Q: The target is a YgiT-type zinc finger protein from Bacillota: MNGFCEKCRDTVDYNVKMIDKKKEIKGKMILYVGKEAYCAECKEEIFVPEVRDYNLRELDTAYRKVEN

The starting nanobody, numbered sequentially, is: DVQLVESGGGLVQPGGSLRLSCAASGRSISTYYNGWFRQAPGKEREFVVAILRGGGTLDAVSLEGRFTISRDNAKNTVYLQINSLRPEDTAVYYCASGLVFTTNLDEAVKYFDYWGQGTLVTVSS

The predicted pose of the binder on its target:
């Protein structure tokens, strides 16, 4: 998979890592499993729309768990 | 989907130690928050301890650090080490997995989606 790396200023391959994300929801600290993408060349975190979309879906799941 | 099977329960003496195992299948335990709960006769299921993806652990303060969670990703297995066993630790112990967790431990049970059938630990009086 590839995406744009701002540091390399080029389209690069990237690696995805699963990580703990945190959000305070209704006064409760909620942890959920998210993703981050890293440039295969310079190792900096990069923006990947598919990764953002995944993280938004998981955050929505966390909100729904709190509301139930 | 992950399936969880607990083992290692049994009868133990006060002051003893016991290690419970939770064998997982279907998916890697490394993708989940993993935890242990217990249910004493006539009581609600209660939180014991959890392990986060980063390896940090969170335990119920009332258990005074006697319960330690660990995991072995290569064996896809979660463990519970119970030390200094007391008669009040008598319960069915459940392992659980979920993709969401809360540090508000009184509500932790609702965030875990996958559960084993439990293993009984009896501490003689």
């Amino acid at each position: 998979m590839n995406g744009f790396c701002e540091k390399c200023r080029d389209t690069v391959d990237y690696n995805v890592k699963m990580i703990d994300k945190k959000k305070e929801i209704k006064g409760k600290m909620i942890l959920y499993v998210g993703k981050e993408a890293y440039c295969a060349e310079c190792k900096e975190e990069i923006f990947v729309p598919e990764v953002r979309d995944y993280n938004l879906r998981e955050l929505d799941t966390a909100y729904r768990k709190v509301e139930n | 989907d992950v399936q969880l099977v607990e083992s290692g329960g049994g009868l133990v003496q006060p002051g003893g130690s016991l290690r419970l195992s939770c064998a997982a299948s279907g998916r890697s335990i490394s993708t989940y928050y993993n935890g242990w709960f217990r249910q004493a006769p006539g009581k609600e299921r209660e939180f014991v301890v959890a392990i986060l993806r980063g390896g940090g652990t969170l335990d119920a303060v009332s258990l005074e650090g006697r319960f330690t969670i660990s995991r072995d990703n290569a064996k896809n297995t979660v463990y519970l080490q119970i030390n200094s066993l007391r008669p009040e630790d008598t319960a069915v112990y459940y392992c659980a997995s979920g993709l969401v967790f809360t540090t508000n431990l009184d509500e932790a049970v609702k965030y875990f989606d996958y559960w084993g059938q439990g293993t009984l630990v009896t501490v003689s009086s």

A: All structures and binding changes here are computed predictions, not experimental observations.

Q: What does p.Arg53Val do in the binder's CDR2?

A: It brings a large predicted gain and becomes the incumbent. Arginine lies against target Met18, Asp20 and Val33 and hydrogen-bonds to the Met18 backbone. Valine gives up that bond and the Asp20 packing but adds Ile19, keeping its own backbone bond to Asp20. A compact hydrophobic group probably suits this largely nonpolar patch better than a long, charged one.

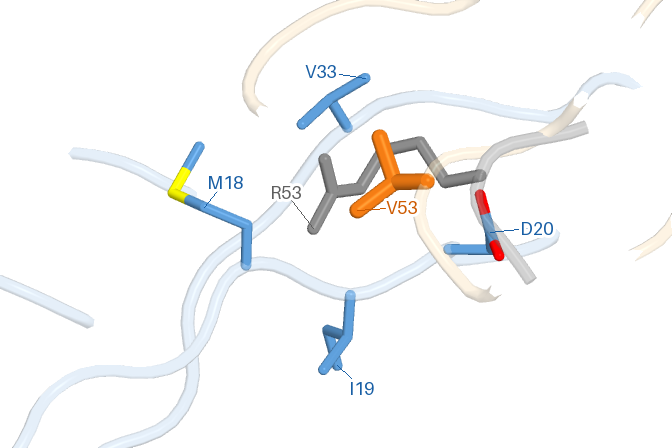
Edit p.Arg53Val beside target Met18, Ile19, Asp20 and Val33, with the old side chain gray, the new one orange and the target blue. Dashes in these pictures mark polar contacts in a single prediction; only those that persist from model to model count as bonds in the text.

Q: And p.Tyr32Phe/p.Asn104Ser/p.Tyr111Gly/p.Asp113Tyr?

A: Predicted binding is greatly reduced, with no reliable bound arrangement. Binder Tyr32 and Asn104 only graze the target, whereas Tyr111 rests on its helical Lys65 and Val66, and Asp113 forms a salt bridge with Lys65. Removing that ring and charge may be the problem, though neither edit is isolated.

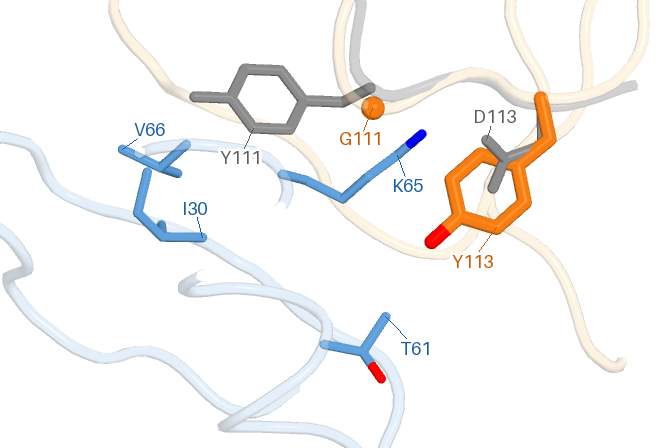
Edits p.Tyr111Gly and p.Asp113Tyr with target Ile30, Thr61, Lys65 and Val66.

Q: What about p.Tyr33Ser/p.Leu99Pro/p.Val100Asn/p.Asp113Glu?

A: This variant is predicted to bind far worse and cannot be placed with confidence. In the incumbent, Tyr33 covers target Leu31, Tyr32 and Val33, Leu99 pairs its backbone with Val33, and Val100 contacts Ala62 and Lys65. Serine offers less surface, proline lacks a backbone NH, and asparagine is polar. Any of these, or the longer acid at 113, could contribute.

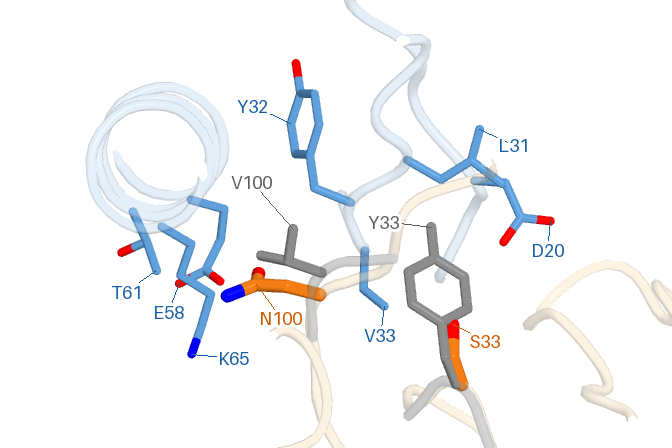
Edits p.Val100Asn and p.Tyr33Ser, overlaid on the earlier pose, with target Asp20, Leu31, Tyr32, Val33, Glu58, Thr61 and Lys65.

Q: How does p.Thr31Asp fare in CDR1?

A: Predicted binding is essentially unchanged, so the incumbent stays. Threonine and aspartate both lean on target Met18, suggesting that this contact tolerates a charge.

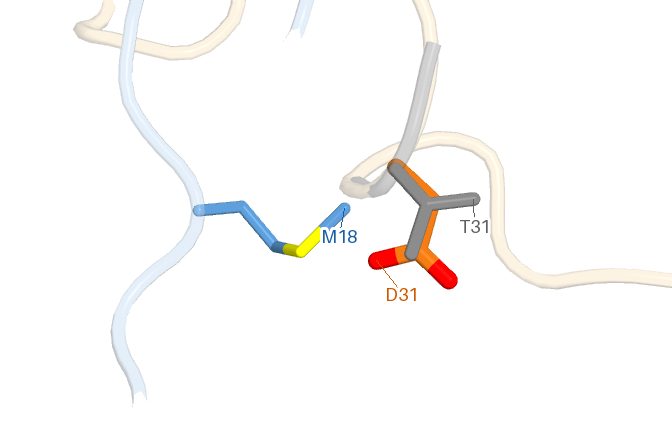
Edit p.Thr31Asp beside target Met18.

Q: What follows from p.Leu52Tyr/p.Val53Leu/p.Gly98Met/p.Phe101Tyr?

A: A large predicted loss, with no dependable pose. Binder Leu52 and Phe101 sit against target Leu31, while Val53 contacts Val33 and Gly98 skims it. Every replacement is bigger, so crowding against the target's strands is plausible.

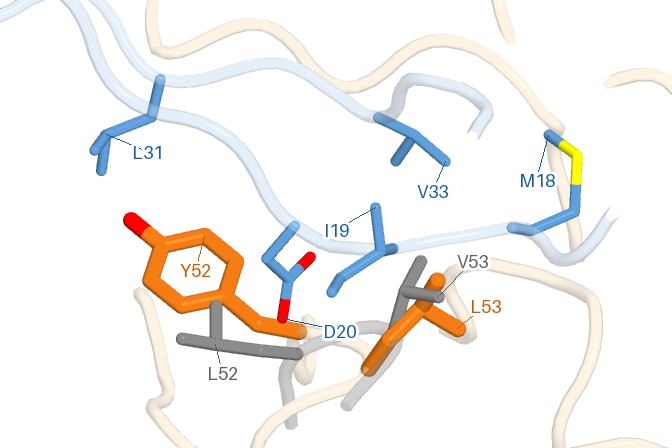
Edits p.Val53Leu and p.Leu52Tyr with target Met18, Ile19, Asp20, Leu31 and Val33.

Q: What happens with p.Tyr33His?

A: The predicted effect is about neutral, and the edit is not kept. Tyrosine hydrogen-bonds to target Asp20 and the Tyr32 backbone. Histidine bonds to the Leu31 backbone instead and keeps only the packing on Val33, while binder Val53 gains contact with Asp20. Tyrosine's particular bonds appear replaceable.

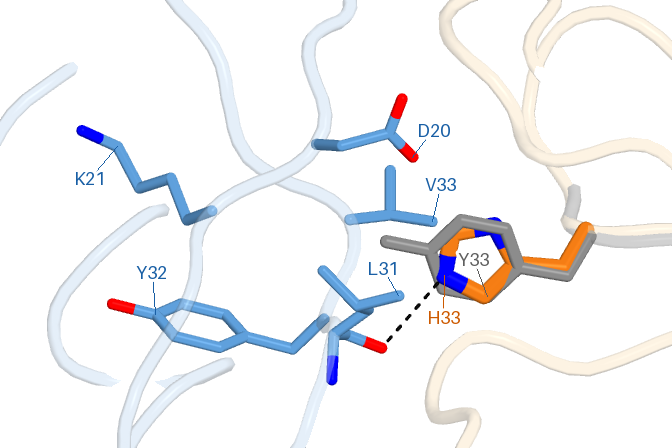
Edit p.Tyr33His with target Asp20, Lys21, Leu31, Tyr32 and Val33.

Q: And p.Tyr111Phe in CDR3?

A: Predicted binding stays about level, leaving the incumbent in place. Phenylalanine retains tyrosine's contacts with target Lys65 and Val66 and also reaches Ile30. The hydroxyl seems dispensable.

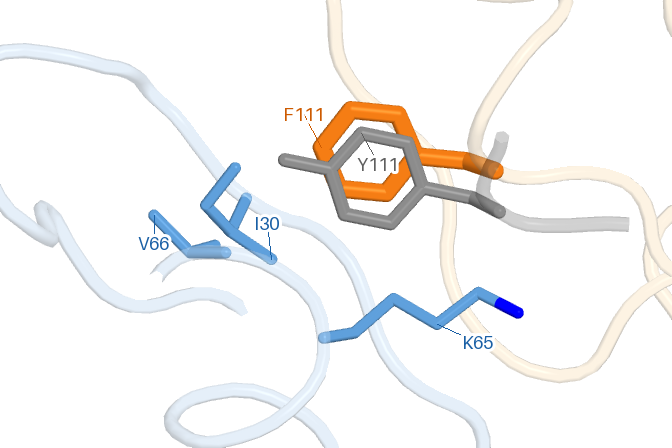
Edit p.Tyr111Phe with target Ile30, Lys65 and Val66.

Q: What about p.Phe101Tyr/p.Thr102Leu/p.Asn104Ser/p.Tyr111Ser?

A: The predicted effect is strongly negative. Binder Tyr101 preserves the contacts with target Leu31, and Leu102 trades a hydrogen bond to the Met29 backbone for packing on Ile30. Ser104 loses a faint touch on Lys28, and Ser111 leaves Val66 and only brushes Lys65. The missing ring is a plausible cause, but the edits cannot be separated.

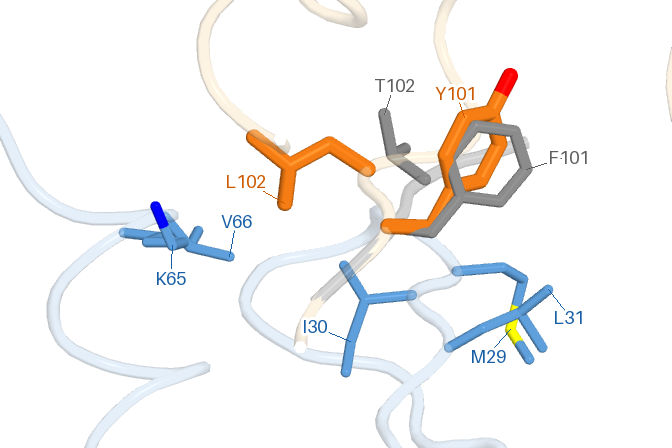
Edits p.Phe101Tyr and p.Thr102Leu with target Met29, Ile30, Leu31, Lys65 and Val66.

Q: How does p.Thr31Asp/p.Tyr33Phe/p.Leu99Thr/p.Thr103Leu compare?

A: Predicted binding is improved, and this variant becomes the incumbent. Binder Phe33 sheds tyrosine's hydrogen bonds but still covers target Leu31, Tyr32 and Val33. Thr99 keeps leucine's backbone pairing and packing with Val33 and adds a hydrogen bond to Glu58. Leu103 keeps its backbone bond to Met29 and now packs against that side chain too. Asp31, neutral alone, remains on Met18. The added contacts may explain the gain, though no single edit can be credited.

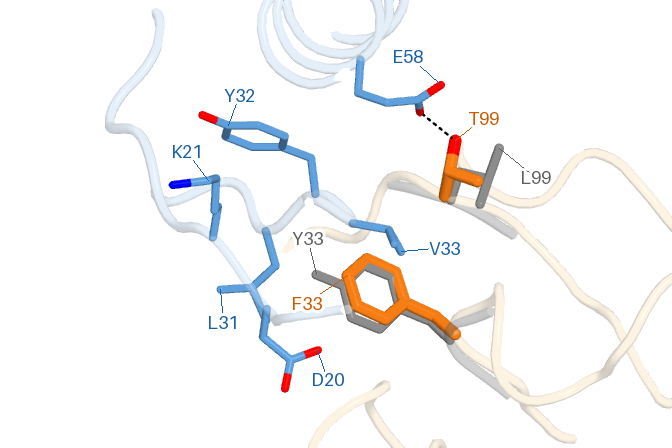
Edits p.Tyr33Phe and p.Leu99Thr with target Asp20, Lys21, Leu31, Tyr32, Val33 and Glu58.

Q: What does p.Val53Ser do?

A: It causes a large predicted loss. Serine adds a hydrogen bond to target Asp20 and still touches Val33, but loses valine's packing on Met18 and Ile19. Binder Asp31 also loses contact with Met18, and Thr99 its packing on Val33. Together with the arginine result, this suggests that nonpolar fit matters more here than extra hydrogen bonding.

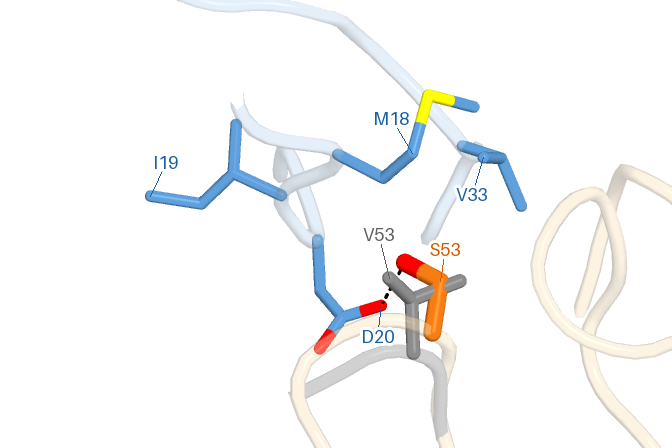
Edit p.Val53Ser with target Met18, Ile19, Asp20 and Val33.

Q: And next door, p.Gly54Asn?

A: Predicted binding hardly moves, and the incumbent stands. Asparagine keeps glycine's backbone bond to target Asp20 and adds side-chain bonding and packing there, while binder Leu52 loses contact with Asp20. These changes may cancel out.

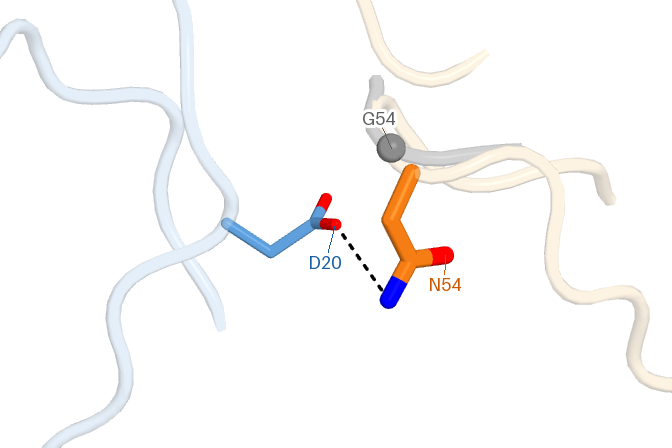
Edit p.Gly54Asn beside target Asp20.

Q: What about p.Gly54Asp/p.Thr99Asn/p.Phe101Tyr/p.Asp113Glu?

A: The variant is predicted to bind much worse. Binder Asp54 puts a negative charge near target Asp20, and Glu113 only grazes Lys65 where aspartate makes a salt bridge. Asn99 bonds to Glu58 and Lys65 but no longer packs on Val33, while Tyr101 keeps the Leu31 contacts. Repulsion and the lost bridge are both reasonable suspects.

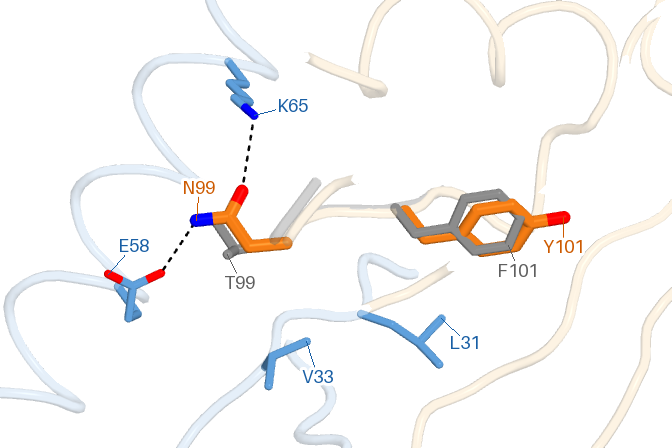
Edits p.Thr99Asn and p.Phe101Tyr with target Leu31, Val33, Glu58 and Lys65.

Q: How does p.Ser30Ala/p.Asp31Ser/p.Gly54Leu/p.Gly98Asn fare?

A: Predicted binding is reduced. Binder Ala30 loses a marginal contact with target Met18, and Ser31 only skims it. Leu54 adds packing on Ile19 and Asp20, and position 98 shifts its light touch from Val33 to Lys65. Weaker coverage of Met18 may matter, but the contacts do not settle it.

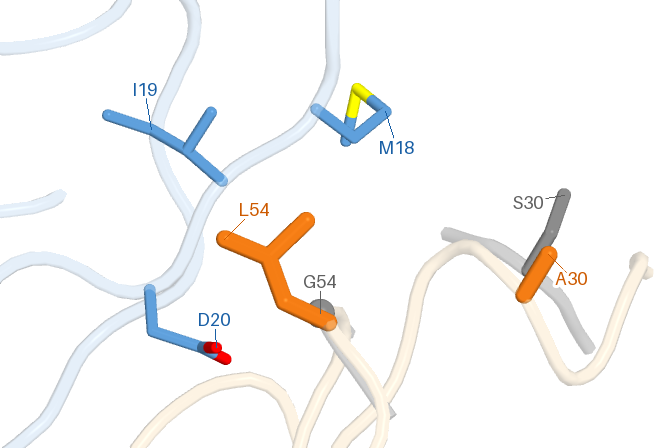
Edits p.Gly54Leu and p.Ser30Ala with target Met18, Ile19 and Asp20.

Q: And p.Phe33Pro/p.Leu103Met/p.Tyr111His/p.Asp113Glu?

A: The predicted loss is large, and no trustworthy pose emerges. The edits remove the binder's ring over target Leu31, Tyr32 and Val33 and alter the side chains meeting Met29, Ile30, Lys65 and Val66. Disturbing the strand and helix contacts together may be too much.

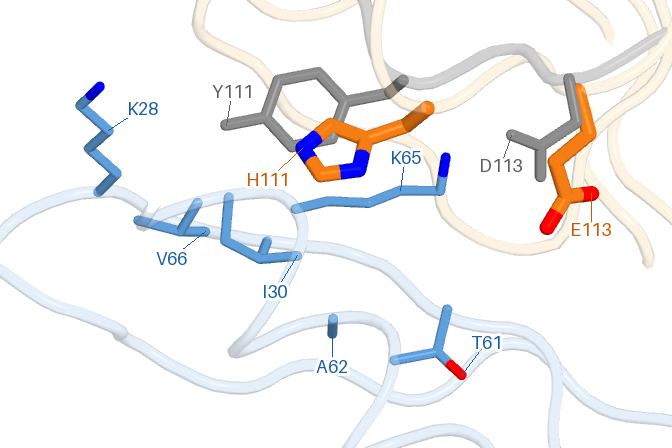
Edits p.Tyr111His and p.Asp113Glu, overlaid on the earlier pose, with target Lys28, Ile30, Thr61, Ala62, Lys65 and Val66.

Q: What comes of p.Asp31Asn/p.Phe33Tyr/p.Tyr111Pro/p.Asp113Glu?

A: Predicted binding falls sharply, leaving the placement uncertain. Asparagine resembles the aspartate on target Met18, and earlier incumbents accommodate tyrosine at binder position 33. Suspicion therefore falls more on Pro111, which removes the aromatic ring and constrains the loop, and Glu113, which lengthens the partner of target Lys65.

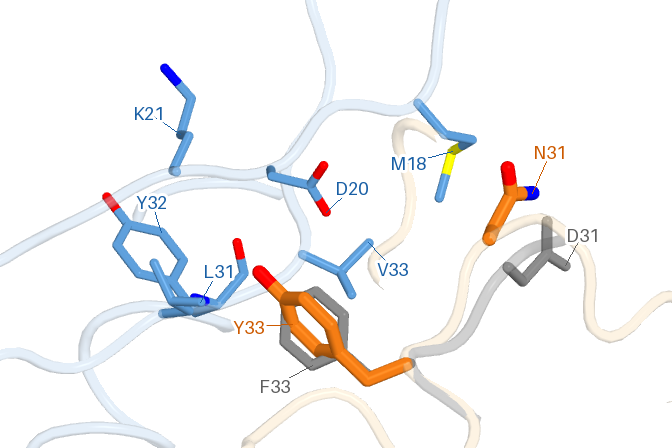
Edits p.Phe33Tyr and p.Asp31Asn, overlaid on the earlier pose, with target Met18, Asp20, Lys21, Leu31, Tyr32 and Val33.

Q: What about p.Thr99Val/p.Phe101Asp/p.Tyr111Arg/p.Asp113Lys?

A: The predicted effect is heavily negative, without a credible pose. Binder Val99 lacks the hydroxyl that bonds to target Glu58, and Asp101 replaces a ring on Leu31 with a charge. Arg111 and Lys113 put positive charges at positions that face Lys65, so repulsion may compound the lost contacts.

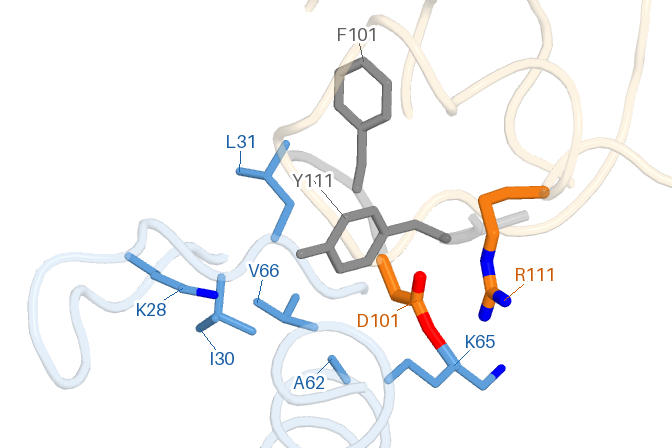
Edits p.Phe101Asp and p.Tyr111Arg with target Lys28, Ile30, Leu31, Ala62, Lys65 and Val66.

Q: Which design is best overall?

A: The one carrying p.Thr31Asp/p.Tyr33Phe/p.Arg53Val/p.Leu99Thr/p.Thr103Leu. It is predicted to bind far better than the start, with moderate confidence in the modelled interface.

Its sequence is: DVQLVESGGGLVQPGGSLRLSCAASGRSISDYFNGWFRQAPGKEREFVVAILVGGGTLDAVSLEGRFTISRDNAKNTVYLQINSLRPEDTAVYYCASGTVFTLNLDEAVKYFDYWGQGTLVTVSS

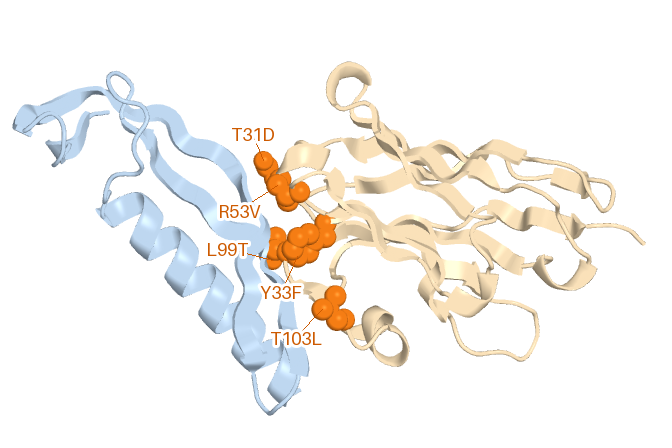
The whole final complex, with the target pale blue, the binder pale orange and side chains that differ from the start as orange spheres.

Q: What does this target want from a binder?

A: The predictions most clearly favor a compact hydrophobic side chain at binder position 53, with valine against target Met18, Ile19 and Val33 rather than arginine or serine. They also favor CDR3 positions 99, 101 and 103 pairing backbone to backbone with target Val33, Leu31 and Met29. The best design has threonine at 99 reaching Glu58, phenylalanine at 101 and leucine at 103, though their separate contributions are unknown.

Rings suit binder position 33, over the target's strand, and position 111, against its helix, and neither seems to need a hydroxyl. Val100 also rests on that helix, while Asp113 and Glu107 pair with target Lys65 and Lys28.

The predictions argue against removing those rings, replacing Asp113 even with glutamate, enlarging several strand-facing side chains together, or placing like charges beside target Asp20 or Lys65. These warnings come from combined edits, so they are less certain than the preference at position 53.